# Tuning a minibinder against a Hymenobacter TNase-like protein

The target is a TNase-like domain-containing protein from Hymenobacter: MLTGSSAAAGSPGSGTDEPRTETGRVVRVIDGDTYDVLSGGRLLRVRLTGADAPELGQPYGRQVADSVRRLLTPRQLVALTLQGQDLYGRALATIALLPGTGKLPAVALDSLLVARGWAWAWAPRHKVPRLAAVQQQAQRQGRGLWHCSPAVPPSIWRNLSAAGKRRYASGCPR

The starting binder is a 63-residue miniprotein: DIEEFIDELSDEVFEAFVRIIEDHPDKLARVSADEDALTIKFEDVEIVLNKADPGDVKIKPLR

Here is the predicted structure of the unmutated complex.
């Protein structure tokens, strides 16, 4: 992958604190925002930042995971921008889908998931203004999880009792 | 490069590789390849998958 940075100067270090990226191939989709990616000879469990997908046991969660599996065909080439690690050893990253050998532009995975209503725009410590507007558009159009009522964020879902989960576990239309 | 190598595997061998990963959930792994085999190294075991025969899987404990 070629960044194409500093085409005019070609000089490193001048206003080019670009995030470091590496390429990888998606091996397995765990759920809507968690994937196994092979990169640089390492198998990484990646948690996508910028998006928070419903959990597998949550309403719409399996539908999102299945949709992401169709989107991320086996061995899908991606660019990862690594941002750290969580307490469970997952690599926190943004992900761009690459269109095969050498073609541009890349497609930002978090934006795509939010646009289709497959995830909330989410960043734990930072606002993501680009994704907030994308989410609002998906909400207005009733896409994906926004067709369901109620749309319960995963953080709230995780903390519900079994009775609470049954109350919110109505089926969602496709 | 290992990413290109993975892309070139037959679907049958790739599915065998995925099954190995699924059988070792939440483990860090390093993956390498040579002419004949794909090697998946977890902390406690090394698994060698024959590129020509996905049923030929060798398991080497590492302690």
């Amino acid at each position: 992958m070629l960044t194409g940075s500093s085409a005019a100067a070609g000089s490193p270090g001048s206003g080019t604190d670009e995030p470091r990226t590496e390429t990888g191939r998606v091996v397995r989709v765990i759920d809507g925002d968690t994937y196994d990616v092979l990169s640089g000879g390492r198998l990484l469990r990646v948690r996508l930042t910028g998006a928070d997908a419903p959990e597998l046991g949550q309403p719409y969660g399996r539908q999102v995971a299945d949709s992401v599996r169709r989107l991320l065909t086996p061995r899908q080439l991606v660019a990862l921008t690594l941002q750290g690690q969580d307490l469970y050893g997952r690599a926190l990253a943004t992900i761009a889908l690459l269109p095969g050998t050498g073609k541009l532009p890349a497609v930002a995975l978090d934006s795509l998931l939010v646009a289709r209503g497959w995830a909330w725009a989410w960043a734990p410590r930072h606002k993501v203004p680009r994704l907030a507007a994308v989410q609002q558009q998906a909400q207005r159009q009733g896409r994906g999880l926004w067709h369901c009522s109620p749309a319960v964020p995963p953080s709230i879902w995780r903390n519900l009792s079994a009775a609470g989960k049954r109350r919110y576990a109505s089926g969602c239309p496709r | 490069d290992i990413e290109e190598f993975i892309d070139e595997l037959s679907d049958e061998v790739f599915e065998a590789f995925v099954r190995i990963i699924e059988d070792h959930p939440d483990k860090l792994a390093r993956v390498s390849a040579d002419e004949d085999a794909l090697t998946i190294k977890f902390e406690d075991v090394e698994i060698v998958l024959n590129k020509a025969d996905p049923g030929d899987v060798k398991i080497k404990p590492l302690r």

The site lies mostly on the target's strands, where hydrophobic Val27, Leu38 and Leu43 sit among Arg25, Arg28, Arg42, Arg45 and Arg75. The binder covers it with two helices and pairs its first strand with the target's backbone at Gly41 and Leu43.

All structures and binding outcomes here come from a prediction model, not from experiments. Each step mutates the current lead, meaning the best design so far, and is compared with it.

## Ile21Val + Leu28Ser

The binder's Ile21, in helix 2, rests on target Leu43, while Leu28, in strand 1, makes no lasting contact. What happens to predicted binding? Improvement.

Val21 still reaches target Leu43, Ser28 stays free, and the binder's Phe14 gains target Val27. A smaller side chain may let the helix settle, though either mutation could be responsible. This becomes the current lead.

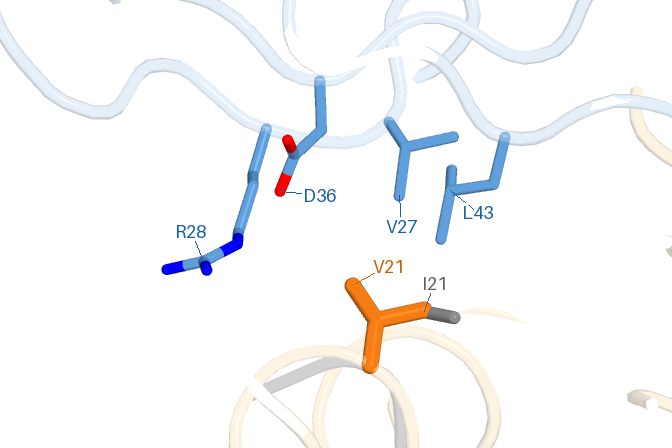
Ile21Val near target Val27, Arg28, Asp36 and Leu43, with the old side chain gray, the new one orange and target residues blue. Each close-up shows one of several predicted models, with close polar atoms joined by dashes; the description keeps to bonds found in a majority of the models.

## Asp7Met + Phe14Lys

Asp7, in helix 1, forms a salt bridge with target Arg25. Phe14, in helix 2, lies against target Val27, Pro74 and Arg75. Does modelled binding get worse or better? Much worse, most likely.

The model finds no convincing placement. Trading an acid and a ring for methionine and a positive charge plausibly suits this arginine-rich surface poorly.

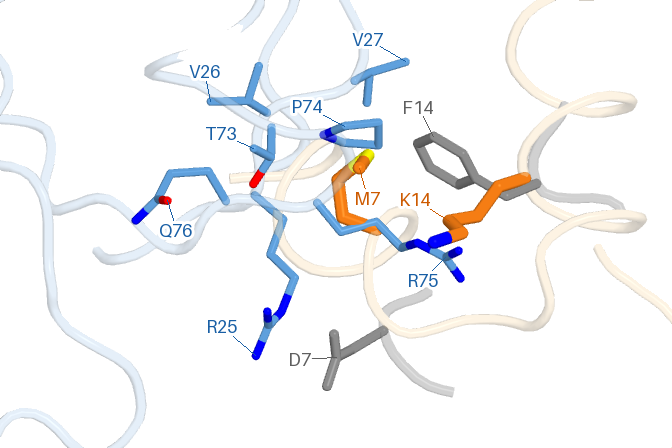
Asp7Met + Phe14Lys laid onto the earlier pose, near target Arg25, Val27, Pro74 and Arg75.

## Ala29Trp + Val31Ile

Consider the binder's first strand: Ala29 pairs with and touches target Leu43, while Val31 pairs with target Gly41 and touches Leu38. Does this change raise, lower or preserve predicted binding? It lowers it sharply.

No reliable pose emerges. The extra bulk, especially tryptophan's, may keep the strands apart.

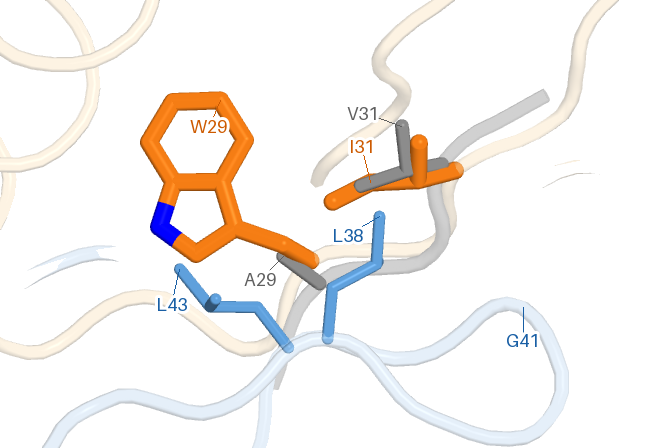
Ala29Trp + Val31Ile beside target Leu38, Gly41 and Leu43.

## Ile6Met + Phe14Tyr + Glu22Gln

Ile6, in helix 1, touches target Leu38 and Arg75. Phe14 covers target Val27, Pro74 and Arg75, and Glu22, in helix 2, leans on target Arg28. What is the predicted consequence? Decline.

Met6 stops packing against target Arg75, while Gln22 keeps its contact. Tyr14 hydrogen-bonds to the backbone of target Val26 but leaves Val27 and Pro74, perhaps a poor exchange.

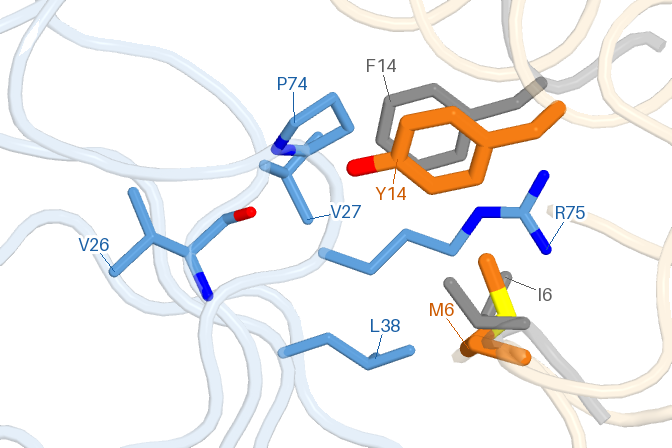
Ile6Met and Phe14Tyr with target Val26, Val27, Leu38, Pro74 and Arg75.

## Glu3Phe + Glu8Gln + Asp11Asn

In helix 1, Glu3 hydrogen-bonds to target Thr23, Arg25 and Gly40, and Glu8 grazes target Arg75. Asp11, in helix 2, forms a salt bridge with that arginine. Is predicted binding worse or better? Most likely far worse.

Phe3 adds packing on target Thr23 and Leu77 but loses the side-chain hydrogen bonds. Gln8 stays peripheral, and Asn11 offers only a neutral hydrogen bond. Removing three acids probably weakens attraction to this basic site.

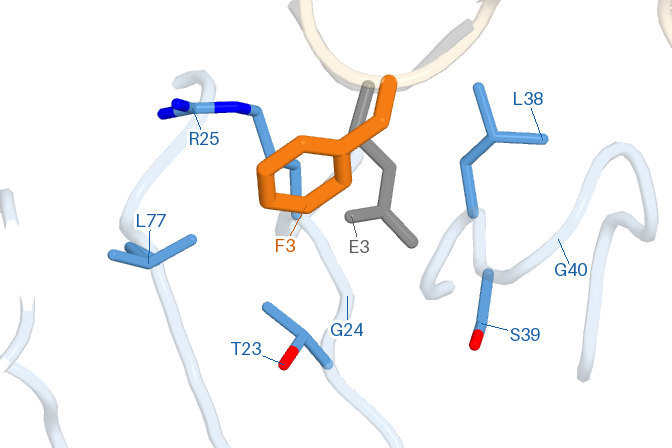
Glu3Phe near target Thr23, Arg25, Gly40 and Leu77.

## Leu9Phe + Val18Ile + Val31Ala

Leu9, between the helices, bonds through its backbone to target Arg75. Val18, in helix 2, brushes target Val27 and Arg28, and Val31 holds target Leu38 and Gly41. Does expected binding rise, fall or hold? It falls.

The binder shifts. Phe9 keeps the backbone bond and Ile18 reaches target Val27, but Ala31 loses its contacts and Phe14 leaves target Val27 and Pro74. Shrinking Val31 may remove an anchor.

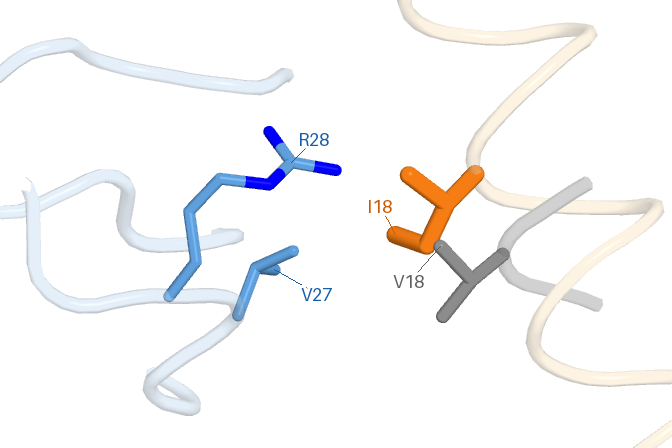
Val18Ile near target Val27 and Arg28, with the old binder laid onto the new pose.

## Phe14Tyr + Ala29Ser

Phe14 sits on target Val27, Pro74 and Arg75, and Ala29 on target Leu43. Briefly, what is the computed effect on binding? A steep decline.

Tyr14 retains only target Arg75. Ser29 keeps the strand pairing but loses its packing. Both mutations put hydroxyls against nonpolar surface, a likely cost.

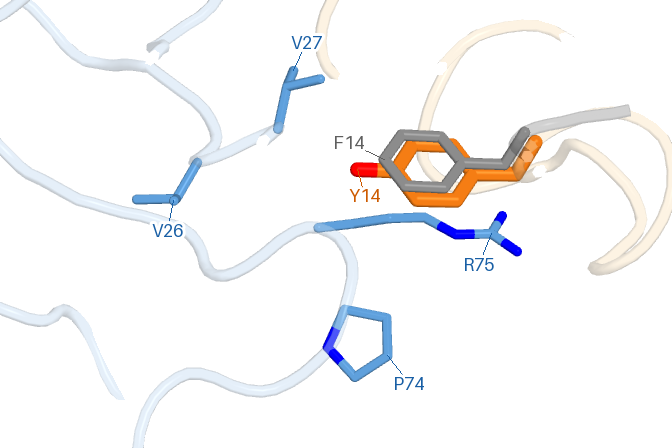
Phe14Tyr beside target Val26, Val27, Pro74 and Arg75.

## Asp7Tyr + Ile59Thr

Asp7 packs against target Arg25 and pairs with its charge. Ile59, in strand 4, has no stable target contact. Does predicted binding get worse or better? Better, most likely.

Tyr7 gives up the salt bridge but still lies against target Arg25, and its backbone bonds to target Arg75. The binder's Ile2 gains target Leu38, and Ile6 swaps packing on target Arg75 for Arg25. Aromatic rings often suit arginine, which may explain the gain, though the noncontacting Thr59 could contribute. This is now the current lead.

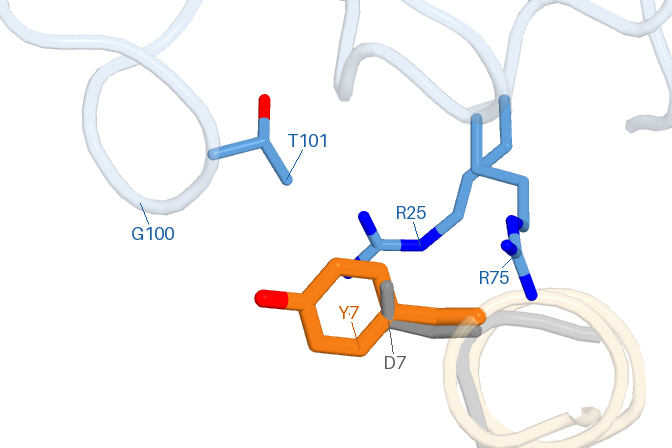
Asp7Tyr with target Arg25, Arg75, Gly100 and Thr101.

## Glu3Gln + Leu9Val + Phe14Tyr

Glu3 nestles against target Gly24, Arg25 and Ser39 and bonds to Gly40. Leu9's backbone holds target Arg75, and Phe14 spans target Val27, Pro74 and Arg75. Is modelled binding raised, lowered or preserved? Greatly lowered.

Gln3 loses that packing and bonds to the backbone of target Leu38 instead of Gly40. Val9 keeps its bond, while Tyr14 again abandons target Val27 and Pro74. Both helices appear less well seated.

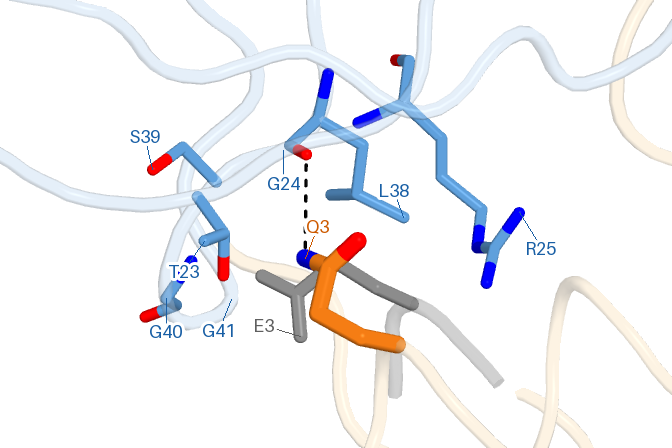
Glu3Gln near target Gly24, Arg25, Leu38, Ser39 and Gly40.

## Ile6Phe + Arg30Tyr

Ile6 packs against target Arg25 and Leu38. Arg30, in strand 1, lies against target Arg42 despite their like charges. What does the model predict for binding? Decline.

Tyr30 keeps its neighbor without the repulsion. Phe6 trades target Arg25 for Val27 and Arg75, and the binder's Ile2 loses target Leu38. The larger ring may crowd helix 1.

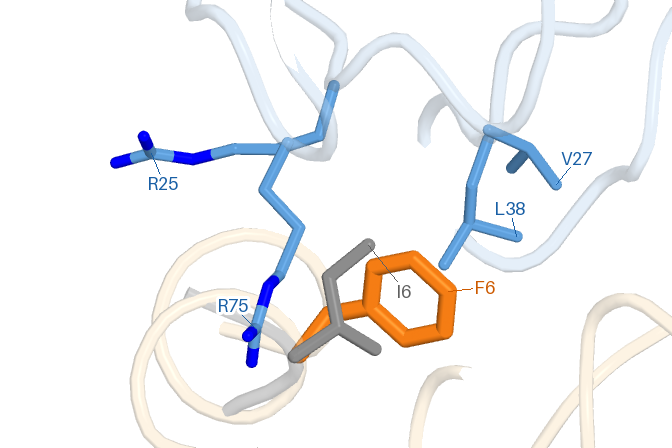
Ile6Phe among target Arg25, Val27, Leu38 and Arg75.

## Asp26Gly + Lys60Arg

Asp26, in the loop after helix 2, forms a salt bridge with target Arg45. Lys60, in strand 4, makes no regular contact. Worse or better for predicted binding? Most likely neither.

Gly26 hardly reaches target Arg45, Arg60 stays free, and Glu3 gains target Leu38 and a bond to Ser39. The salt bridge seems dispensable, and the current lead stands.

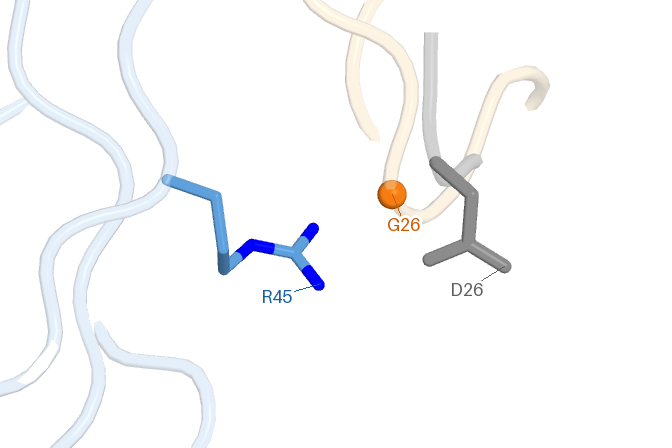
Asp26Gly beside target Arg45.

## Glu3Asp + Leu9Gln + Phe14Glu

Consider Glu3, which reaches the backbone of target Gly40, Leu9, bonded to target Arg75, and Phe14, resting on target Val27, Pro74 and Arg75. Does predicted binding go up, go down or hold? It goes far down.

The binder has no dependable pose. Aspartate may be too short, and glutamate is a poor substitute for a nonpolar ring. Extra negative charge alone looks insufficient.

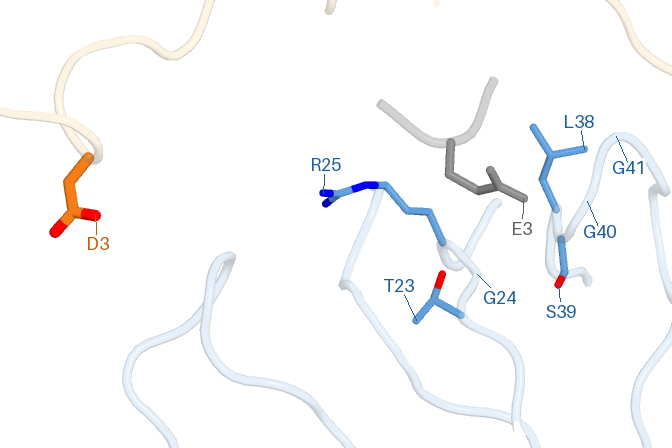
Glu3Asp laid onto the earlier pose, near target Arg25, Ser39 and Gly40.

## Phe14Val + Arg30Ile

Phe14 bridges target Val27, Pro74 and Arg75, while Arg30 adjoins target Arg42. What is the short verdict on predicted binding? A large decline.

The model cannot place this variant with confidence. Valine is hydrophobic but perhaps too small to replace the ring, although Ile30 may share the blame.

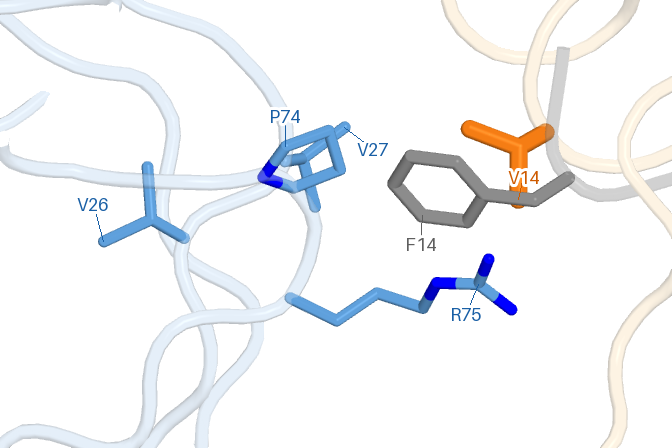
Phe14Val laid onto the earlier pose, near target Val27, Pro74 and Arg75.

## Ile2Met + Ser28His

Ile2, early in helix 1, touches target Leu38, and Ser28 just skims target Leu43. Does computed binding get worse or better? Far worse, most likely.

No trustworthy pose remains. These modest contacts do not explain so large a loss.

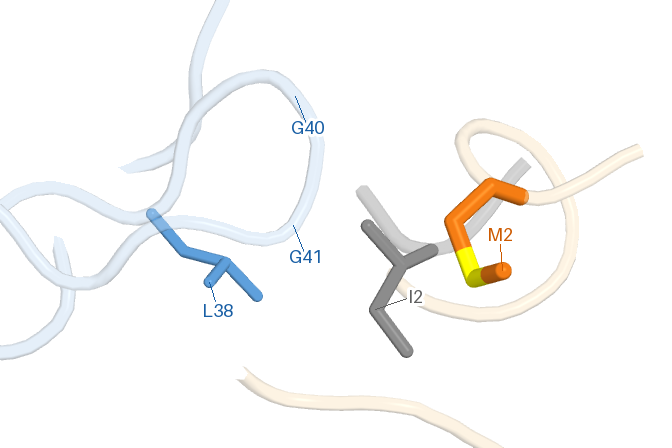
Ile2Met laid onto the earlier pose, near target Leu38, Gly40 and Gly41.

## Ile6Pro + Leu9Phe + Glu22Ala

Ile6 packs against target Arg25 and Leu38 and, like Leu9, bonds through its backbone to target Arg75. Glu22 rests on target Arg28. Do these mutations raise, lower or preserve expected binding? They lower it severely.

The pose moves: Pro6 loses its contacts, Phe9 turns to target Leu38, and Ala22 scarcely meets target Arg28. Proline probably distorts helix 1, whose Glu3 also loses its backbone bond to target Arg25.

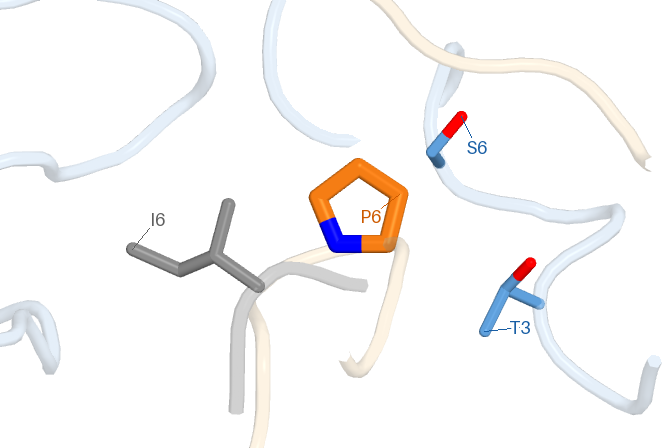
Ile6Pro with target Thr3 and Ser6, the old binder laid onto the new pose.

## Asp1Ser + Arg30Tyr + Ile47Val

Neither the terminal Asp1 nor Ile47, in strand 3, holds the target, while Arg30 presses against target Arg42. A verdict on the predicted effect on binding? Improvement.

Tyr30 packs there without repulsion, and Ser1 and Val47 remain uninvolved. Glu3 adds bonds to the backbone of target Ser39 and Gly41, while Asp26 loses its salt bridge. Charge relief is plausible but unproven, since Arg30Tyr also appeared in a losing step with Ile6Phe. This becomes the current lead.

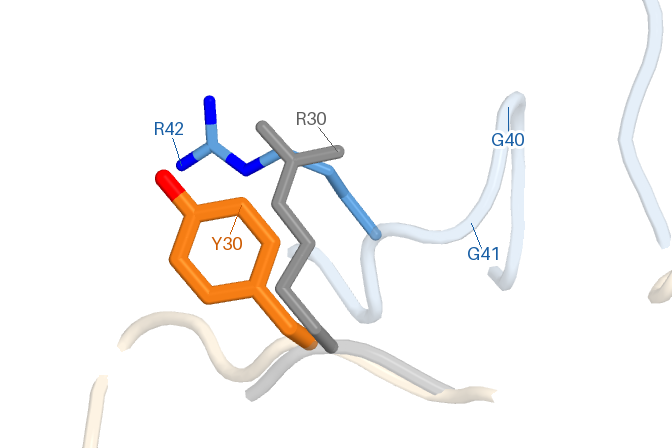
Arg30Tyr beside target Gly40, Gly41 and Arg42.

## Leu9Lys + Glu22Lys + Ser28Asp

Leu9's backbone bonds to target Arg75, Glu22 touches target Arg28, and Ser28 now hydrogen-bonds to target Arg42. Is predicted binding worse or better? Most likely much worse.

The model settles on no clear placement. Two new lysines near target arginines suggest electrostatic repulsion.

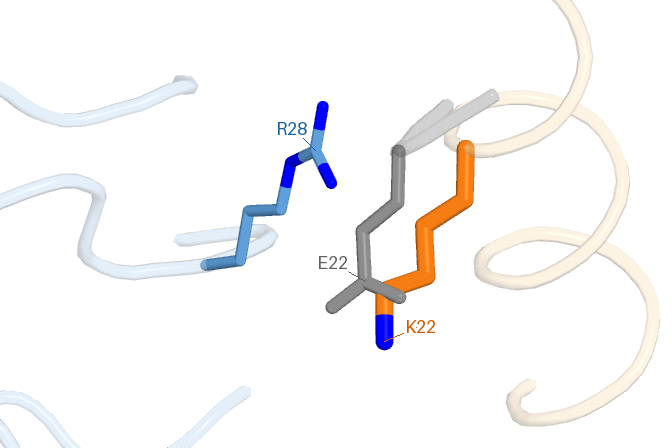
Glu22Lys beside target Arg28.

## Tyr7Asp + Phe17Leu + Ser28Leu

Tyr7 lies on target Arg25, Phe17 in helix 2 touches target Val27, and Ser28 bonds to target Arg42. Does modelled binding rise, fall or hold? It falls steeply.

The pose becomes uncertain. Two mutations undo parts of earlier winning steps and the third shrinks a hydrophobic contact, so any could matter.

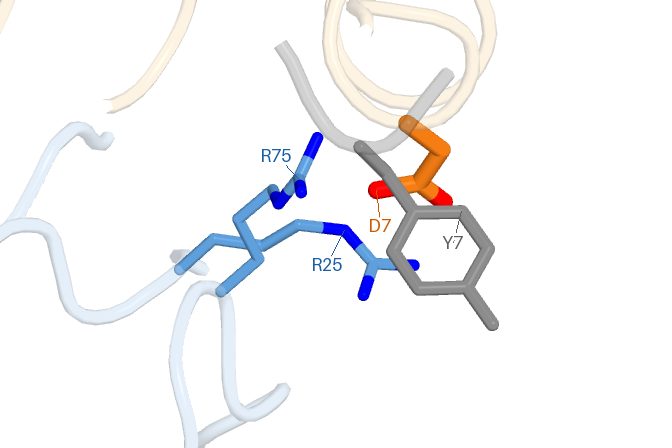
Tyr7Asp laid onto the earlier pose, near target Arg25 and Arg75.

## Ala29Ser + Tyr30Lys

Ala29 pairs with and packs against target Leu43, and Tyr30 leans on target Arg42. What is the predicted consequence? Decline.

Ser29 again keeps only the backbone pairing. Lys30 leaves target Arg42, possibly repelled, and merely grazes Gly41. The binder's Lys27 also loses its pairing with target Arg45, suggesting a looser strand.

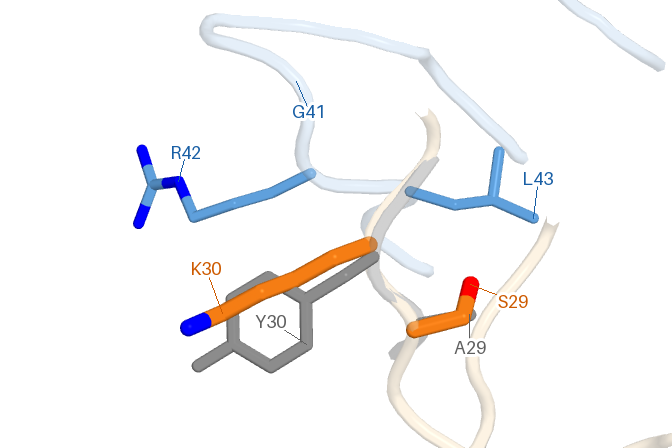
Ala29Ser + Tyr30Lys along target Gly41, Arg42 and Leu43.

## What this target wants

The best design overall is the lead from step 16: SIEEFIYELSDEVFEAFVRIVEDHPDKSAYVSADEDALTIKFEDVEVVLNKADPGDVKTKPLR

It carries Asp1Ser + Asp7Tyr + Ile21Val + Leu28Ser + Arg30Tyr + Ile47Val + Ile59Thr. Its modelled interface is confident, and its predicted binding is far better than the starting binder's.

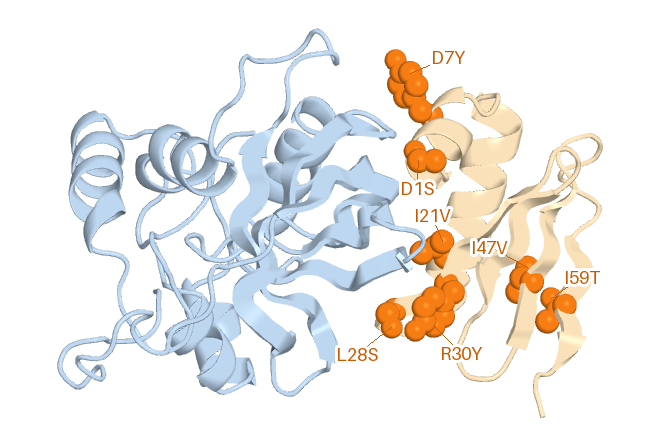
The final complex, with the target pale blue, the binder pale orange and side chains changed from the start as orange spheres.

Since every step combines mutations, individual preferences are inferences. The predictions favor hydrophobic cover for target Val27, Leu38 and Leu43, supplied by the binder's Ile2, Ile6, Phe14, Phe17 and Val21. Phe14 stands out, as every variant replacing it loses ground. In the paired strand, they favor compact, nonpolar Ala29 and Val31, with a small serine at position 28.

Around the target's arginines, they favor a mix of acids and rings: Glu3 reaching the target's Ser39–Gly41 backbone, Asp11 paired with target Arg75, and tyrosines at binder positions 7 and 30 against target Arg25 and Arg42. The salt bridges from Asp7 and Asp26 appear expendable. The predictions discourage new lysines near the target's arginines, proline in helix 1, and either bulk or a hydroxyl at binder position 29.